Target, Golgi phosphoprotein 3 (Fungi incertae sedis; possibly a single domain): MVLRGVILIELSFRNRISTVKEPRKRPFPDRLIEVTDERLTGEVLLDEAMRYIKTDVDSIGNWVDLLSGETWNLTKIGYQLKQVRERIAKGLVDKGVLRTDKLNFVLFDLPTHPLADPKIKEEIIQRAVNCLLGRGPATDRRTIAMVCAAYAANVLENALIGLSHSQREAAFQKVDDLLQEHASYSEKARKIGTTDVMSGVFSVYAKMDSIL

Starting minibinder, 93 residues: EDFLDFFFQIILEDDGFEQRLKAAGEQLEKPLLEVFAEHEDEGFDDDRLFEAQDDILEAARDLAGGDDEDIAEQLEDLVFDVFAEAIERRRRR

The site includes a largely hydrophobic surface between target helices, lined by V6, I88, L92, I124, M146 and V155 and flanked by R85. The binder's first helix begins there and extends to a target hairpin bearing F105, V106, L107, F108 and L110, which its third helix also reaches. All structures and outcomes here are computed predictions, not assay measurements. Each trial mutates the binder and is compared with the reference, the best design so far.

## Trial 1

Swapping in E1Y/I11L/E29V is predicted to leave a much weaker binder. Binder E1 only grazes target R14, I11 contacts target K121 and I124, and E29 lies against the hairpin, hydrogen bonding to the target V106 backbone. The variant has no reliable pose, so its contacts cannot identify a cause.

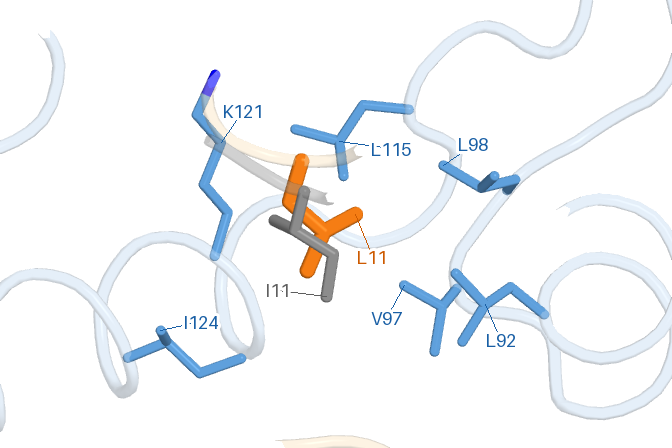
I11L near target L92, V97, K121 and I124, with the old side chain gray, the new one orange and target residues blue. Throughout, dashed lines are the polar contacts of just the one model drawn; the text goes by what most predictions agree on, which may be fewer bonds.

## Trial 2

From what the model says, D5I/F6G/D14S likely enhances binding. Binder position 5 trades a salt bridge with target R127 for contacts with target V6, I9, E10, F13, A145 and M146. G6 gives up the phenylalanine's packing, and S14 loses a hydrogen bond to the target L115 backbone. Burying isoleucine in a mostly nonpolar pocket plausibly outweighs these losses, although no mutation is isolated. This variant becomes the reference.

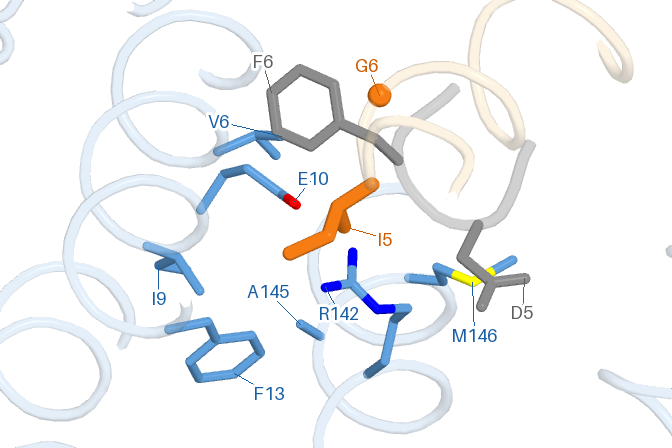
D5I/F6G near target V6, I9, F13 and M146, with the old binder laid onto the new pose.

## Trial 3

I11T/L12H/L32A appears, in the prediction, to compromise binding severely. In the reference, binder I11 meets target V97, K121 and I124, L12 meets target I125, V155, N158 and A159, and L32 meets target L107 and F108. No dependable pose emerges, perhaps because three hydrophobic contacts become polar or smaller at once.

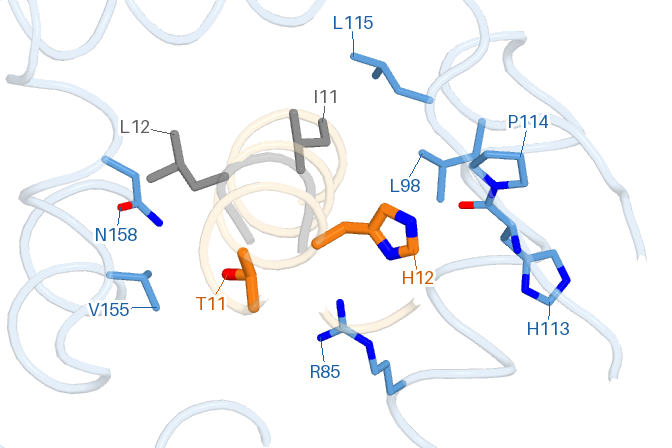
L12H/I11T near target L98, L115, V155 and N158, with the variant laid onto the reference pose.

## Trial 4

Swapping in E1S/F8A is expected to leave an about equally good binder. Binder position 1 has no stable contact either way. A8 keeps target I124 and M146 but no longer reaches A128, V147 or A150, while binder F3 picks up target I120. The ring thus seems dispensable in this background, and the reference stands.

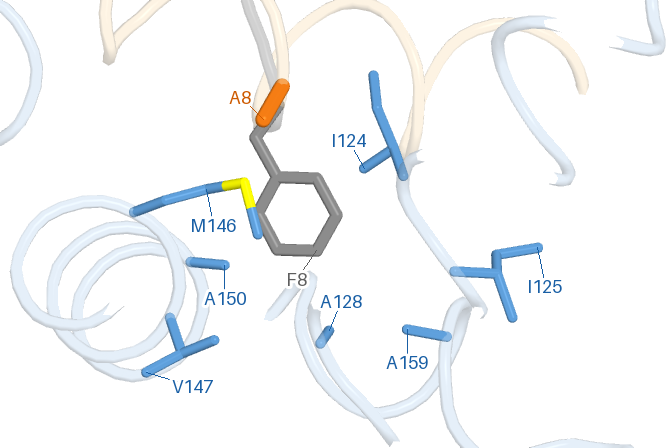
F8A near target I124, A128, M146, V147 and A150.

## Trial 5

According to the model, I11L/L78A likely strengthens binding. Binder L11 retains target K121 and I124 but loses V97, and A78, in the third helix, retains target F108 but loses L110. The gains lie elsewhere, with binder F3 reaching target L92 and binder I10 reaching target L3, which suggests a small reseating of the first helix. Both mutations are carried forward. I11L alone is therefore an unlikely explanation for trial 1.

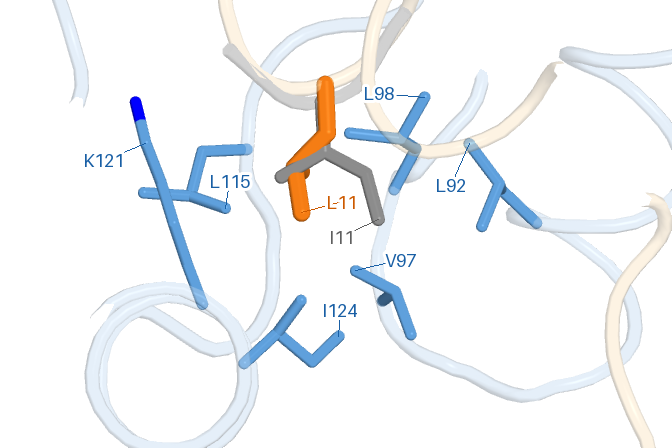
I11L near target L92, V97, K121 and I124.

## Trial 6

I10M/V82I appears to reduce predicted binding sharply. Binder M10 keeps target R85, I88 and A89 but loses L3 and L92, whereas I82 meets target L107 and F108 just as valine does. Binder F3 also loses its backbone hydrogen bond to target R142. The contacts point toward position 10, where branched isoleucine may fill the space better than flexible methionine.

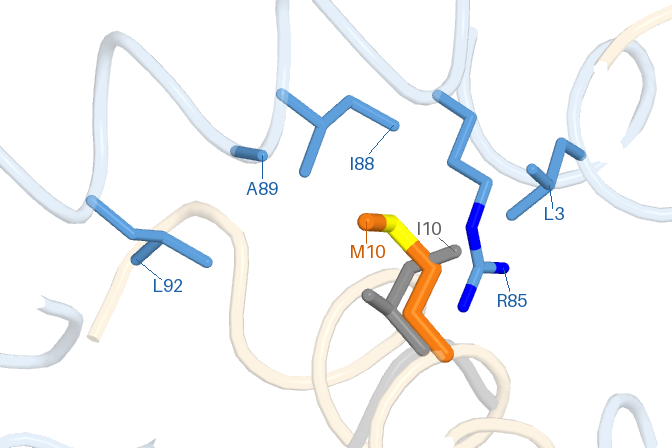
I10M near target L3, R85, I88, A89 and L92.

## Trial 7

Introducing F8Y/F17Y is predicted to give a far weaker binder. Binder F8 sits among target I124, I125, A128, M146 and A150, but Y8 makes no stable contact. Position 17 stays against target R85. The likely difficulty is the added hydroxyl at position 8, which is costly to bury in a nonpolar pocket.

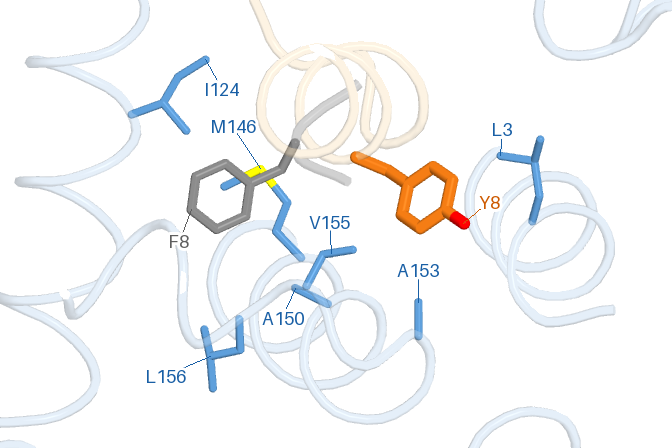
F8Y near target I124, M146, A150 and V155.

## Trial 8

By the model's estimate, F8Y/L32F/A78I diminishes binding greatly. Here binder Y8 hydrogen bonds to target R127 and keeps I124 and M146, but leaves I125, A128 and A150. F32 preserves the contacts with target L107 and F108, and I78 adds target L110. F8Y is shared with trial 7, suggesting that this pocket tolerates a smaller side chain more readily than a larger, more polar one.

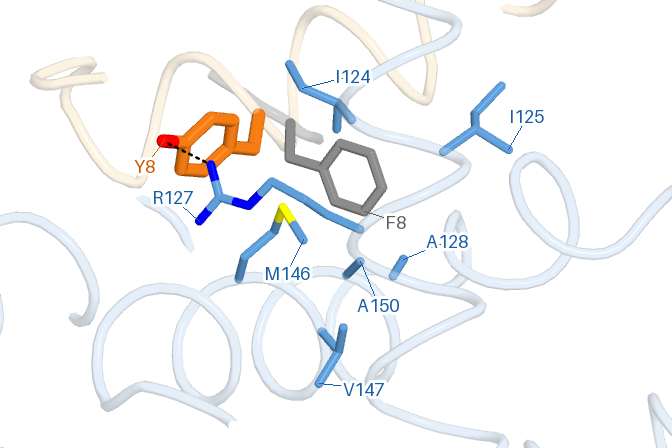
F8Y near target I124, R127, A128 and M146.

## Trial 9

In the computation, E29I/A78G appears to compromise binding heavily. Binder E29 contacts target F105 and V106 in the reference, and A78 contacts target F108. The variant cannot be placed reliably. As in trial 1, a β-branched hydrophobic residue replaces a polar one beside the hairpin backbone, though glycine could also destabilize the third helix.

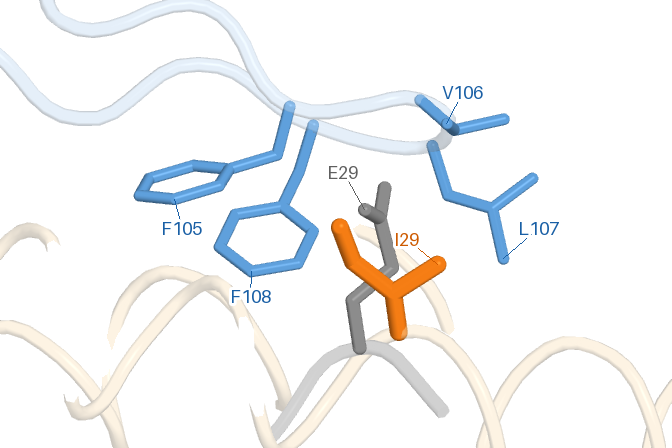
E29I near target F105, V106, L107 and F108.

## Trial 10

Swapping in Q9W/A78W/V82E is expected to weaken the binder considerably. Binder Q9 fits among target L3, A153 and V155, whereas W9 abandons them for target R85. W78 adds target L110, but E82 loses target L107 and F108. Excess bulk at position 9 and a charge facing the hydrophobic hairpin are both plausible causes.

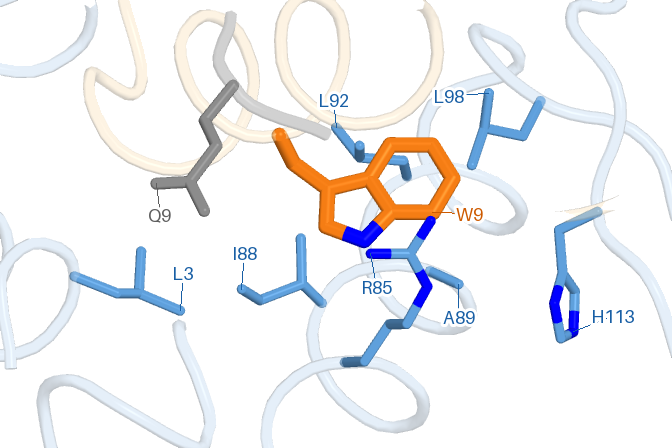
Q9W near target L3, R85, I88 and L92.

## Trial 11

From what the model says, Q9R/D70L likely diminishes binding by a wide margin. Binder R9 also leaves the glutamine's pocket, moving to target I88 and L92. L70 remains against target R85 but lacks aspartate's complementary charge. The pose shifts, and binder F3 loses target L92, V97 and R142. Together with trial 10, this suggests little room for large side chains at position 9.

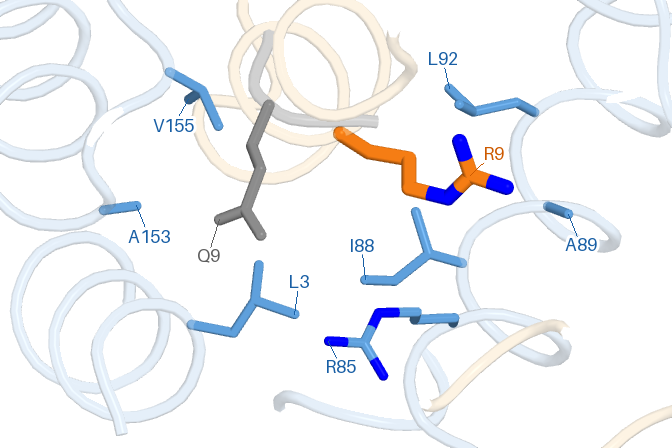
Q9R near target L3, I88, L92, A153 and V155.

## Trial 12

G25K/E29A appears strongly detrimental to predicted binding. Binder G25 lies just within reach of target F105, F108 and L110, where lysine might crowd the hairpin. A29 removes the polar side chain beside target V106. With no trustworthy pose, the two effects cannot be separated.

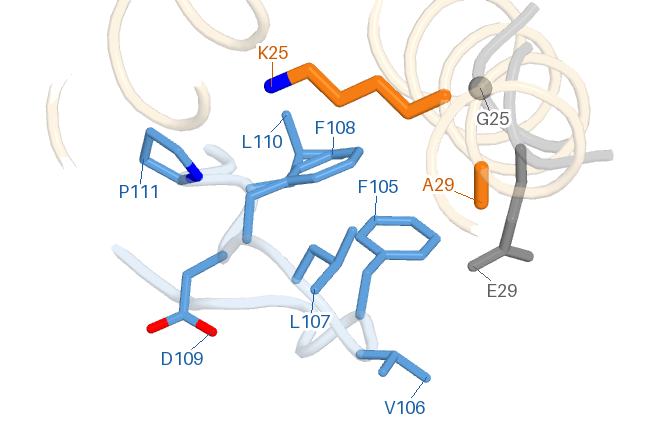
G25K/E29A near target F105, V106, F108 and L110.

## Trial 13

Introducing L11I/E18Y/L21R is predicted to leave a much weaker binder. Binder I11 exchanges target I124 for V97, and Y18 adds target L103 to its contact with T112. R21 only brushes target L103 and L110, which leucine covers. Since isoleucine at position 11 served in earlier references, a charge on this hydrophobic patch is the more suggestive explanation.

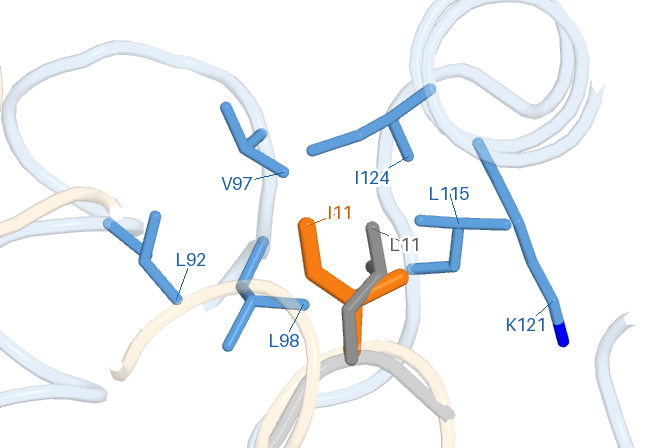
L11I near target L92, V97, K121 and I124.

## Trial 14

According to the model, E18V/L33A likely has little effect on binding. Binder V18 contacts target L103 as well as T112, while A33 loses target V106 and only skims L107. Either both positions are tolerant or the changes offset each other. Neither is retained.

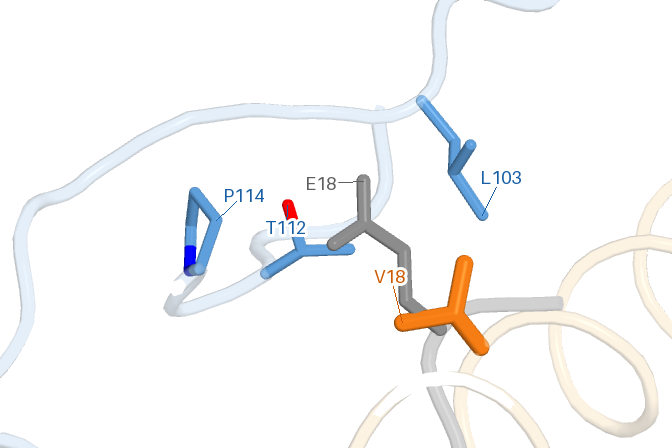
E18V near target L103, T112 and P114.

## Trial 15

G6I/E13S/K22N appears to lower predicted binding greatly. Binder I6 presses against target L3, V6 and I88, which glycine scarcely reaches. S13 reduces a salt bridge with target R85 to a hydrogen bond, and N22 keeps target L103. Binder F3 loses target L92, K95 and V97. The added bulk may displace the N-terminus, and the lost ion pair may also contribute.

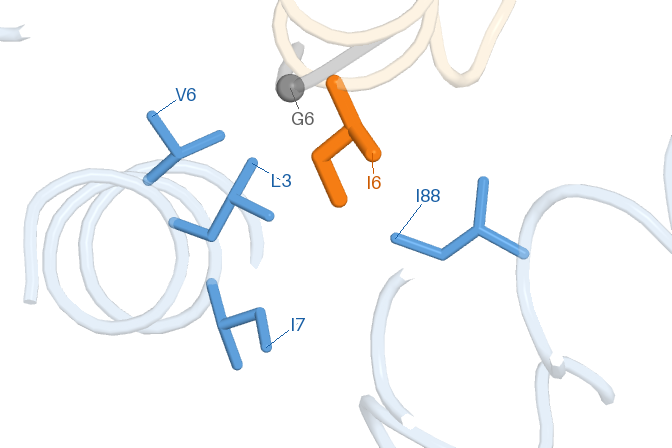
G6I near target L3, V6, I7 and I88.

## Trial 16

Swapping in F7S/E29N/E69I is expected to leave a stronger binder. Binder S7 keeps target L92 but vacates I124 and M146, while binder F3 gains target I120 and I124 and binder F8 gains target V147. Removing one ring may let its neighbors settle more fully. N29 and I69 touch the target only lightly, so the hydrogen bond from binder position 29 to target V106 is not essential. No mutation is isolated, and all three are kept.

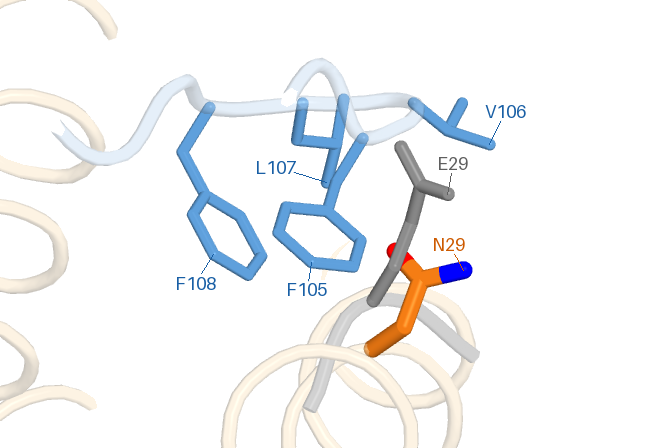
E29N near target F105, V106, L107 and F108.

## Final design and site preferences

The best design overall comes from trial 16 and carries D5I/F6G/F7S/I11L/D14S/E29N/E69I/L78A. Its interface is modelled with confidence, and its predicted binding is far better than that of the starting design.

Final sequence: EDFLIGSFQILLESDGFEQRLKAAGEQLNKPLLEVFAEHEDEGFDDDRLFEAQDDILEAARDLAGGDDIDIAEQLEDAVFDVFAEAIERRRRR

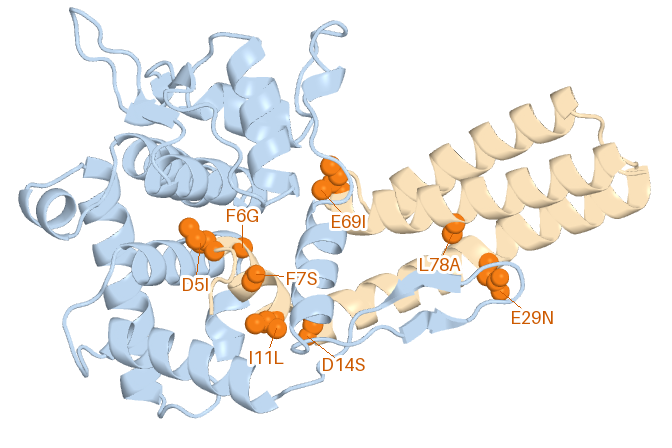
The final complex, with the target pale blue, the binder pale orange and side chains that differ from the start as orange spheres.

The predictions favor a hydrophobic N-terminal segment on the binder, with F3, I5, I10, L11 and L12 filling the surface between the target helices and small residues at positions 6 and 7. Binder position 8 accepts phenylalanine or alanine, Q9 suits the space by target L3 and V155, and E13 pairs with target R85. At the hairpin, they favor nonpolar binder residues at 21, 32 and 82, glycine at 25, alanine at 78 and a polar residue at 29.

The disfavored designs include those with tyrosine at binder position 8, bulk at 6, 9 or 25, methionine at 10, polar residues at 11 and 12, charge at 21 or 82, or a nonpolar residue at 29. Because every trial combines mutations, these preferences remain inferences.